Biochemist: This site on bacterial p-cumate dioxygenase mixes greasy side chains with positive charges and backbone groups that need hydrogen bonds. How does one minibinder satisfy all three?

The target is: MGINREGAEALLYHEAELLDQWKLREWAALFTEDGQYLIPPTDKPEGEPGEVLYLVYDDRHRLEQRAERLLKKTAHAEYPRSRTRRLISNVQVKESTNGTTRIVCNFVVYRSREDRVDVYPGHAVYDVKEDEGGNLRISMKKAVLDTETLRTQNKLSIIL

The starting binder is: SREVEDALFELELLSDSFAYQMSKVAGDERKQRTHTEALKRLVRDFLRANGVSEADVQRALRAISENAKDPDFVEIMTGVFREVLEAALGN

Modelled complex:
Amino acid sequence: MGINREGAEALLYHEAELLDQWKLREWAALFTEDGQYLIPPTDKPEGEPGEVLYLVYDDRHRLEQRAERLLKKTAHAEYPRSRTRRLISNVQVKESTNGTTRIVCNFVVYRSREDRVDVYPGHAVYDVKEDEGGNLRISMKKAVLDTETLRTQNKLSIIL
Amino acid sequence: SREVEDALFELELLSDSFAYQMSKVAGDERKQRTHTEALKRLVRDFLRANGVSEADVQRALRAISENAKDPDFVEIMTGVFREVLEAALGN
């Protein structure tokens, strides 16, 4: 599989579009059946699962449930969906091993809610595979936040 | 307020993820303690930073109790909230 930067950008931009449009079921469908969505703790971003408590540690089933819970919560008329805008930059294609390609990028998510704009800067690491139909699927997404506390960003109330 | 409701939803998501992660380190008491202490620290920092009232804490505990099926998890969360409230009153 010869994924290049153009293909990687197309995937990451498509993911960002799905997330910004709150098409969360379609976002979850981008993952492989063994896919994972991970957010390490901000004070130990290099920590491994099982050694430190992750803020998000989802297998495919759990990231699907996260999507459903977010859709359910924001369907209430008194709790509208946040407006988000994801900027993806500095996309780099790293090594490919056994059909899995590593992609890294920088991101910023702007989240607008009533009178407030929250900013979620960070970088992300993806492992990507090509399925039998030639479509790129995410086997792992790890979002590493640059912010230090949970309270001021409400990091888990949206998908990064 | 909307901010408090967002924060309580965040705690609910984190609590569910915590239970799953604990299942992955079952049988390793040291790693389980590490995860529990990390959870306590996150919840303490959250409550202190957001000025969550005692009424909000009680509402969160009821929601967790009603939605969680694991009594050990409910006990852990209750202990963390109580500890943080006691520290606030003692200082």

Structural biologist: None of these binders has been made or assayed; structures and outcomes alike are predictions. On the binder's first helix, Phe9 lies against target Leu70, Asp16 pairs with target Arg62 and Arg69, and Glu10 and Gln21 hydrogen-bond to target backbone. The second helix covers target Leu53.

Biochemist: Which way does affinity move with binder alanine 38 to glycine?

Structural biologist: It is predicted to stay put, so alanine remains. Removing the methyl group nearly ends the contact with target Leu53, though new hydrogen bonds from binder Thr34 and Arg41 may compensate.

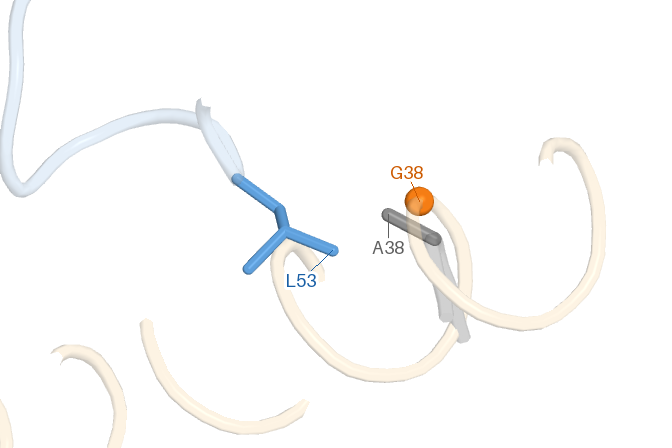
Alanine 38 to glycine beside target Leu53, with the old side chain gray, the new orange and target residues blue. Only one of the repeated predictions is pictured each time, with dashes for its possible hydrogen bonds; only those that persist from model to model count as bonds in the text.

Biochemist: Would leucine 14 to methionine with aspartate 16 to histidine compromise the hold?

Structural biologist: Yes, probably severely. Binder Leu14 has no steady partner, whereas Asp16 has two salt bridges. Losing that charge could matter, but the variant cannot be placed reliably, and neither swap can be singled out.

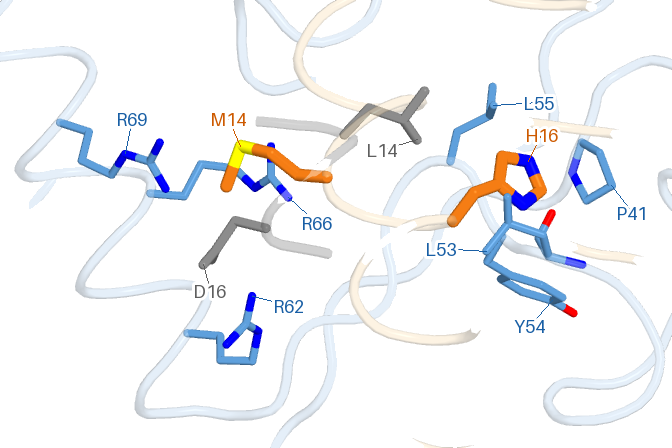
Leucine 14 to methionine and aspartate 16 to histidine, overlaid on the earlier pose near target Leu55, Arg62 and Arg69.

Biochemist: How does alanine 49 to valine rank against the best design so far?

Structural biologist: They look equivalent in the predictions, so the starting design stands. Alanine rests against target Arg151, while valine only grazes target Thr152, suggesting that the original contact contributes little.

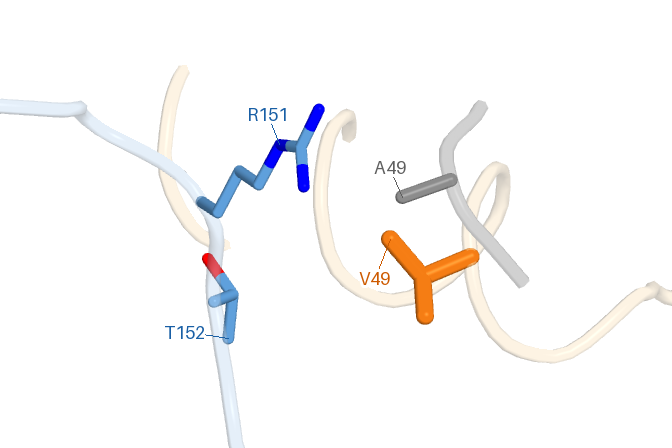
Alanine 49 to valine beside target Arg151 and Thr152.

Biochemist: Where does affinity go with glutamate 12 to aspartate and alanine 49 to methionine?

Structural biologist: Nowhere, as computed, and neither swap is kept. The shorter acid still forms a salt bridge with target Arg69, and methionine trades target Arg151 for Gln153.

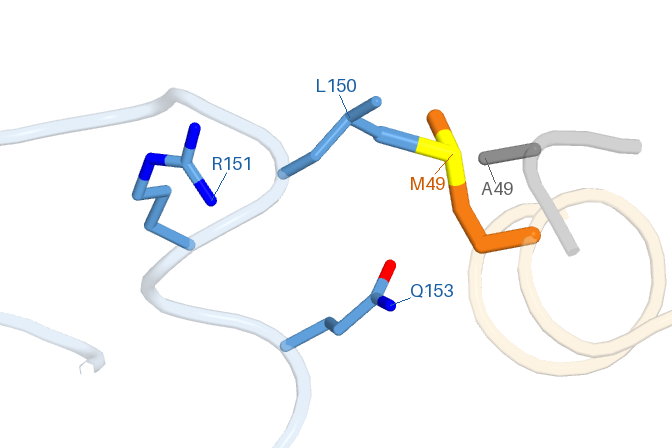
Alanine 49 to methionine near target Leu150, Arg151 and Gln153.

Biochemist: Would histidine 35 to proline loosen the hold?

Structural biologist: Unlikely; it is predicted to tighten, making this the best design so far. On the second helix, histidine touches target Gly50, Val52 and Leu53, while proline keeps only Leu53. Binder Ser17 gains a hydrogen bond to the backbone of target Leu55. Proline restricts the backbone and may reseat the helices, though the contacts don't settle the cause.

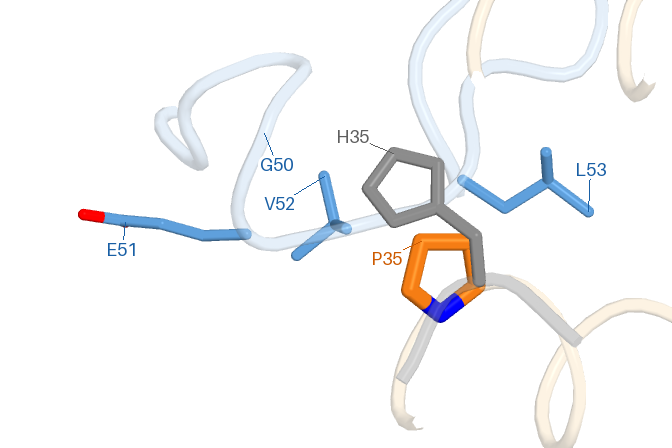
Histidine 35 to proline beside target Gly50 through Leu53.

Biochemist: Which binds more strongly, that design or a variant adding aspartate 16 to serine and threonine 34 to serine?

Structural biologist: The proline design, by prediction, so it stays. Binder Ser16 replaces the salt bridge to target Arg62 with a hydrogen bond. Binder Ser34 bonds to the backbone of target Glu51, which threonine only brushes, and binder Pro35 leaves target Leu53. Either swap could be responsible.

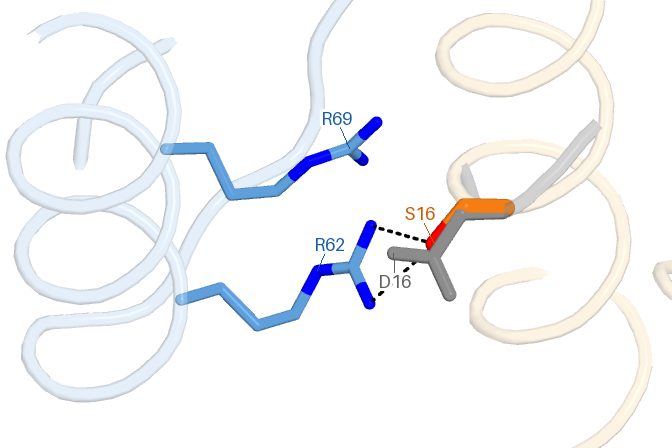
Aspartate 16 to serine near target Arg62 and Arg69.

Biochemist: In which direction does phenylalanine 9 to methionine take affinity?

Structural biologist: Steeply downward, in the model. The ring lies against target Arg69, Leu70, Lys73 and Ser157, and methionine retains only Leu70 and Ser157. Arginine and lysine have long hydrocarbon stems, which a broad ring probably covers better than a thin, flexible chain.

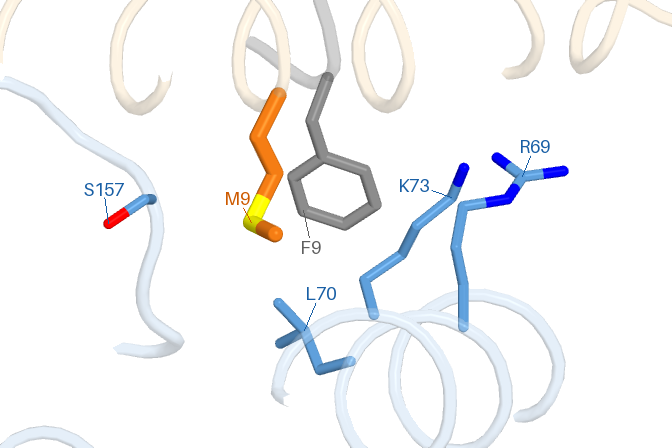
Phenylalanine 9 to methionine among target Arg69, Leu70, Lys73 and Ser157.

Biochemist: Would tyrosine 20 to methionine with phenylalanine 46 to tyrosine weaken the grip?

Structural biologist: Yes, a weaker grip is expected. Binder Met20 meets target Tyr57 and Arg62, just as tyrosine does, and binder Tyr46 adds target Leu150 to the existing Asn154 contact. These contacts leave the decline unexplained.

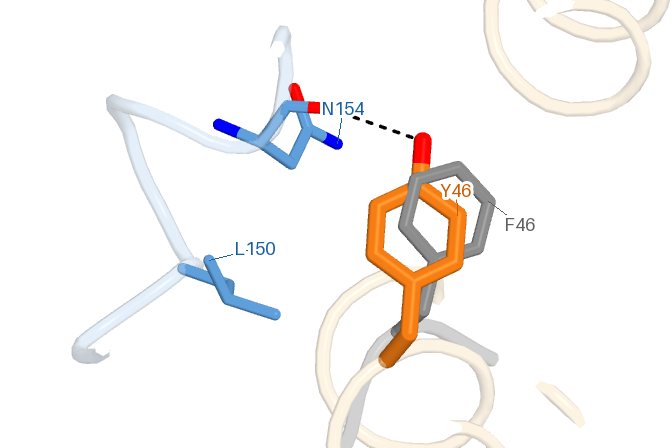
Phenylalanine 46 to tyrosine near target Leu150 and Asn154.

Biochemist: Rank phenylalanine 9 to tyrosine plus glutamate 10 to asparagine against the best design so far.

Structural biologist: The existing design is predicted to bind far more strongly. The variant shifts on the target, its Tyr9 leaving target Arg69, Leu70 and Lys73 for Ala77, Lys155 and Leu156. Binder Glu10 hydrogen-bonds to the backbone of target Leu156 and Ser157, but the shorter, neutral asparagine bonds only to Leu156. The added hydroxyl, the lost carboxylate or both may displace the helix.

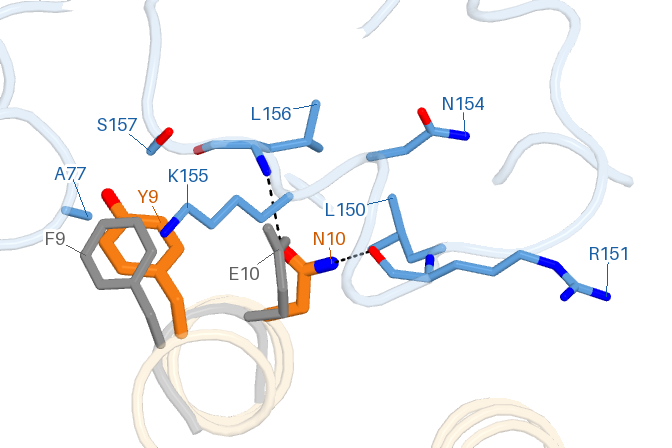
Phenylalanine 9 to tyrosine and glutamate 10 to asparagine near target Ala77 and Lys155 through Ser157, with the old binder overlaid on the new pose.

Biochemist: Which way does affinity move with glutamine 21 to methionine?

Structural biologist: Predicted affinity falls sharply. Glutamine nestles against target Tyr54 and Tyr57 and hydrogen-bonds to the Tyr54 backbone. Methionine is similar in size but lacks the amide, so that bond may be an anchor, although the variant has no trustworthy pose to inspect.

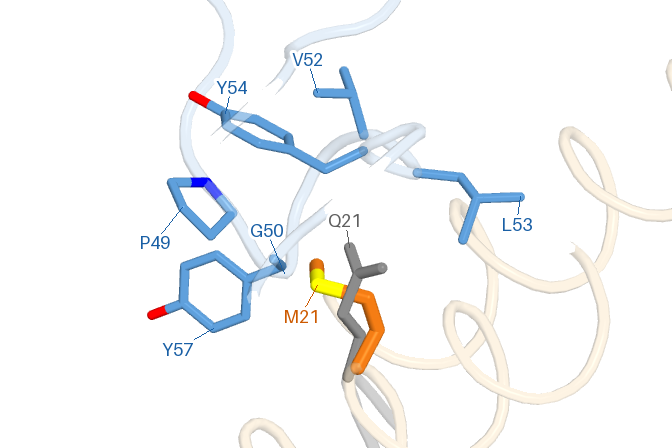
Glutamine 21 to methionine near target Leu53, Tyr54 and Tyr57.

Biochemist: Would arginine 2 to lysine compromise the hold?

Structural biologist: Unlikely; the modelled hold is about the same, and arginine stays. In this design it only skims target Glu78, Tyr79 and Glu114. Lysine keeps the charge and brushes Tyr79, so there seems little to lose.

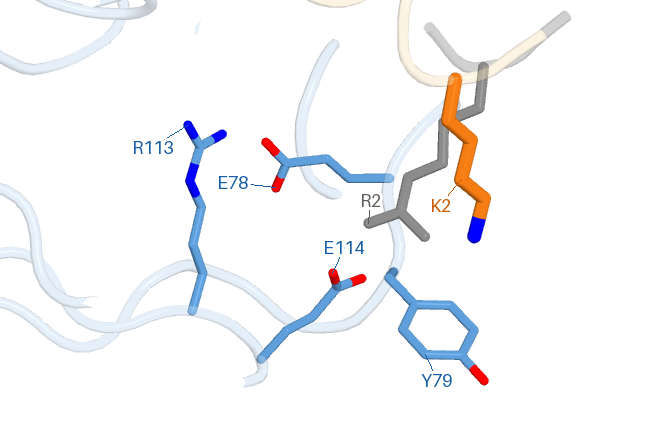
Arginine 2 to lysine near target Glu78, Tyr79 and Glu114.

Biochemist: How does lysine 24 to leucine with asparagine 50 to leucine rank?

Structural biologist: The variant is predicted to be stronger and becomes the best design so far. Binder Lys24 has no lasting contact, whereas Leu24 settles against target Tyr57. Binder Asn50 grazes target Asn154, and Leu50 has no steady partner. Burying leucine against an aromatic ring is a plausible benefit, but the swaps arrive together, so neither earns sole credit.

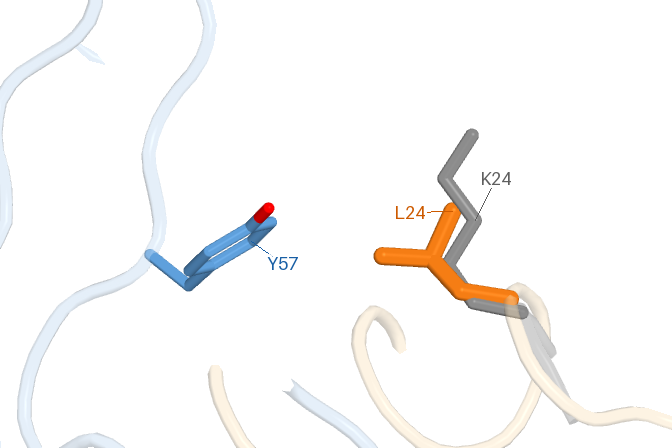
Lysine 24 to leucine beside target Tyr57.

Biochemist: From there, where do glutamate 10 to tryptophan and proline 35 to phenylalanine take affinity?

Structural biologist: Computed affinity stays about level, so neither is adopted. Glutamate's hydrogen bonds to the backbone of target Lys155 through Ser157 give way to one with Asn154, and tryptophan lies along that loop. Phenylalanine spans target Gly50 through Leu53, where proline touches only Leu53. Broader packing may offset the lost bonds.

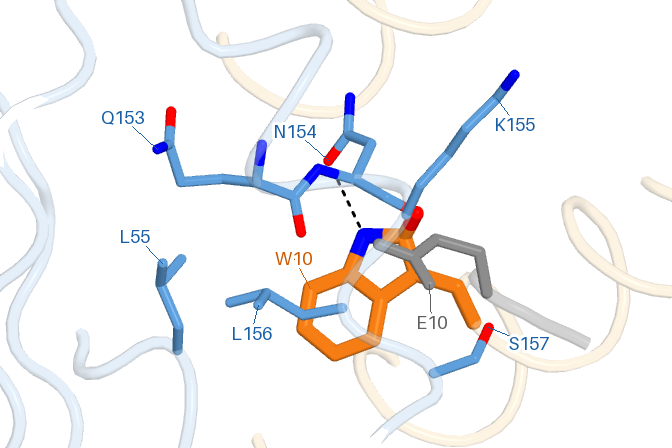
Glutamate 10 to tryptophan beside target Asn154 through Ser157.

Biochemist: Would aspartate 16 to serine alone loosen the hold?

Structural biologist: Probably not; the predicted hold is much the same, and aspartate remains. Serine again hydrogen-bonds to target Arg62, so the salt bridge looks dispensable here. The earlier double-serine setback may reflect binder Ser34 or the combination, although the design has since gained two leucines.

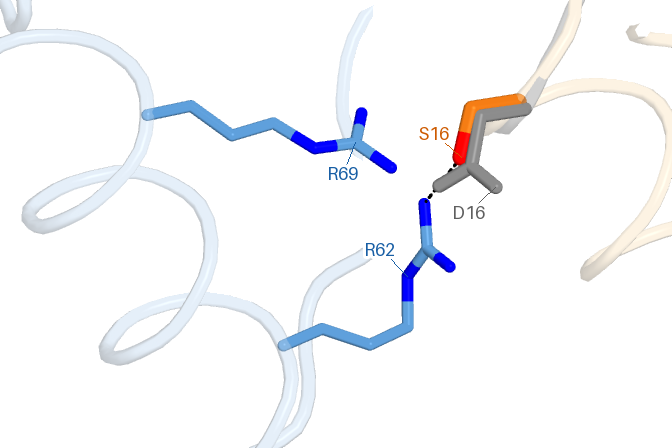
Aspartate 16 to serine beside target Arg62 and Arg69.

Biochemist: Rank arginine 2 to lysine plus leucine 13 to tyrosine against the best design so far.

Structural biologist: The existing design is expected to bind more strongly. Here binder Arg2 has a salt bridge to target Glu114, which lysine loses. Binder Leu13 touches target Arg69 and Leu156; tyrosine keeps Arg69, drops Leu156, and adds Ser157 and a hydrogen bond to the Arg66 backbone. Since lysine alone makes little difference in the earlier design, the bulkier tyrosine is the likelier cause, though unproven.

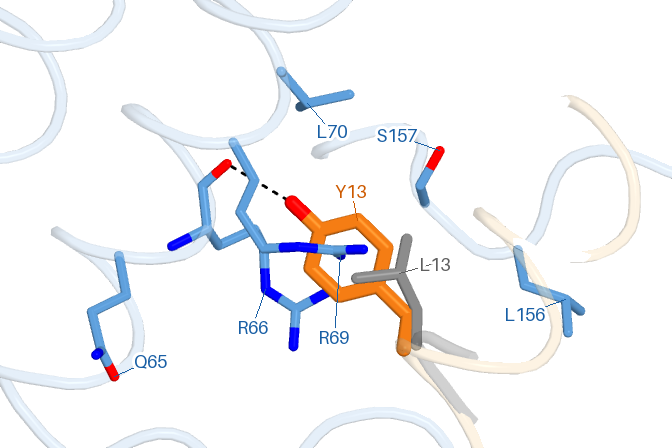
Leucine 13 to tyrosine near target Arg66, Arg69, Leu156 and Ser157.

Biochemist: Which design comes out best overall?

Structural biologist: The one carrying histidine 35 to proline, lysine 24 to leucine and asparagine 50 to leucine. It is predicted to bind far better than the start, with a confidently modelled interface.

Its sequence is: SREVEDALFELELLSDSFAYQMSLVAGDERKQRTPTEALKRLVRDFLRALGVSEADVQRALRAISENAKDPDFVEIMTGVFREVLEAALGN

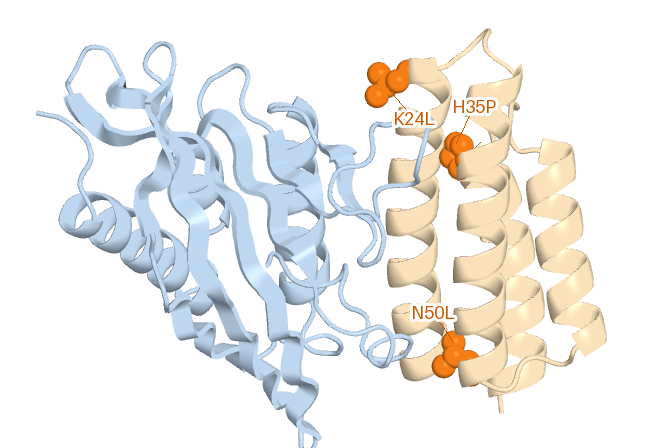
The final complex, with the target pale blue, the binder pale orange and side chains that differ from the start as orange spheres.

Biochemist: So what does this target want from a binder?

Structural biologist: The predictions favor a first helix that carries most of the interface, combining hydrophobic cover with hydrogen bonds to target backbone. The clearest preferences are binder Phe9 against target Leu70 and Lys73, and the amide of binder Gln21 at target Tyr54. Methionine is a poor substitute for either.

Paired swaps suggest, less firmly, keeping binder Leu13 beside target Arg69, and binder Tyr20 and Leu24 over target Tyr57, with Leu50 retained on the binder as well. Binder Glu10 suits the backbone around target Leu156, though tryptophan is tolerated alongside Phe35. At binder position 16, aspartate or serine can engage target Arg62.

On the second helix, the predictions favor proline over histidine at position 35, beside target Leu53. Binder positions 2, 12, 38 and 49 look more forgiving. They disfavor the binder pairings Tyr9 with Asn10 and Met14 with His16 strongly, and Met20 with Tyr46, Ser16 with Ser34, and Lys2 with Tyr13 less so.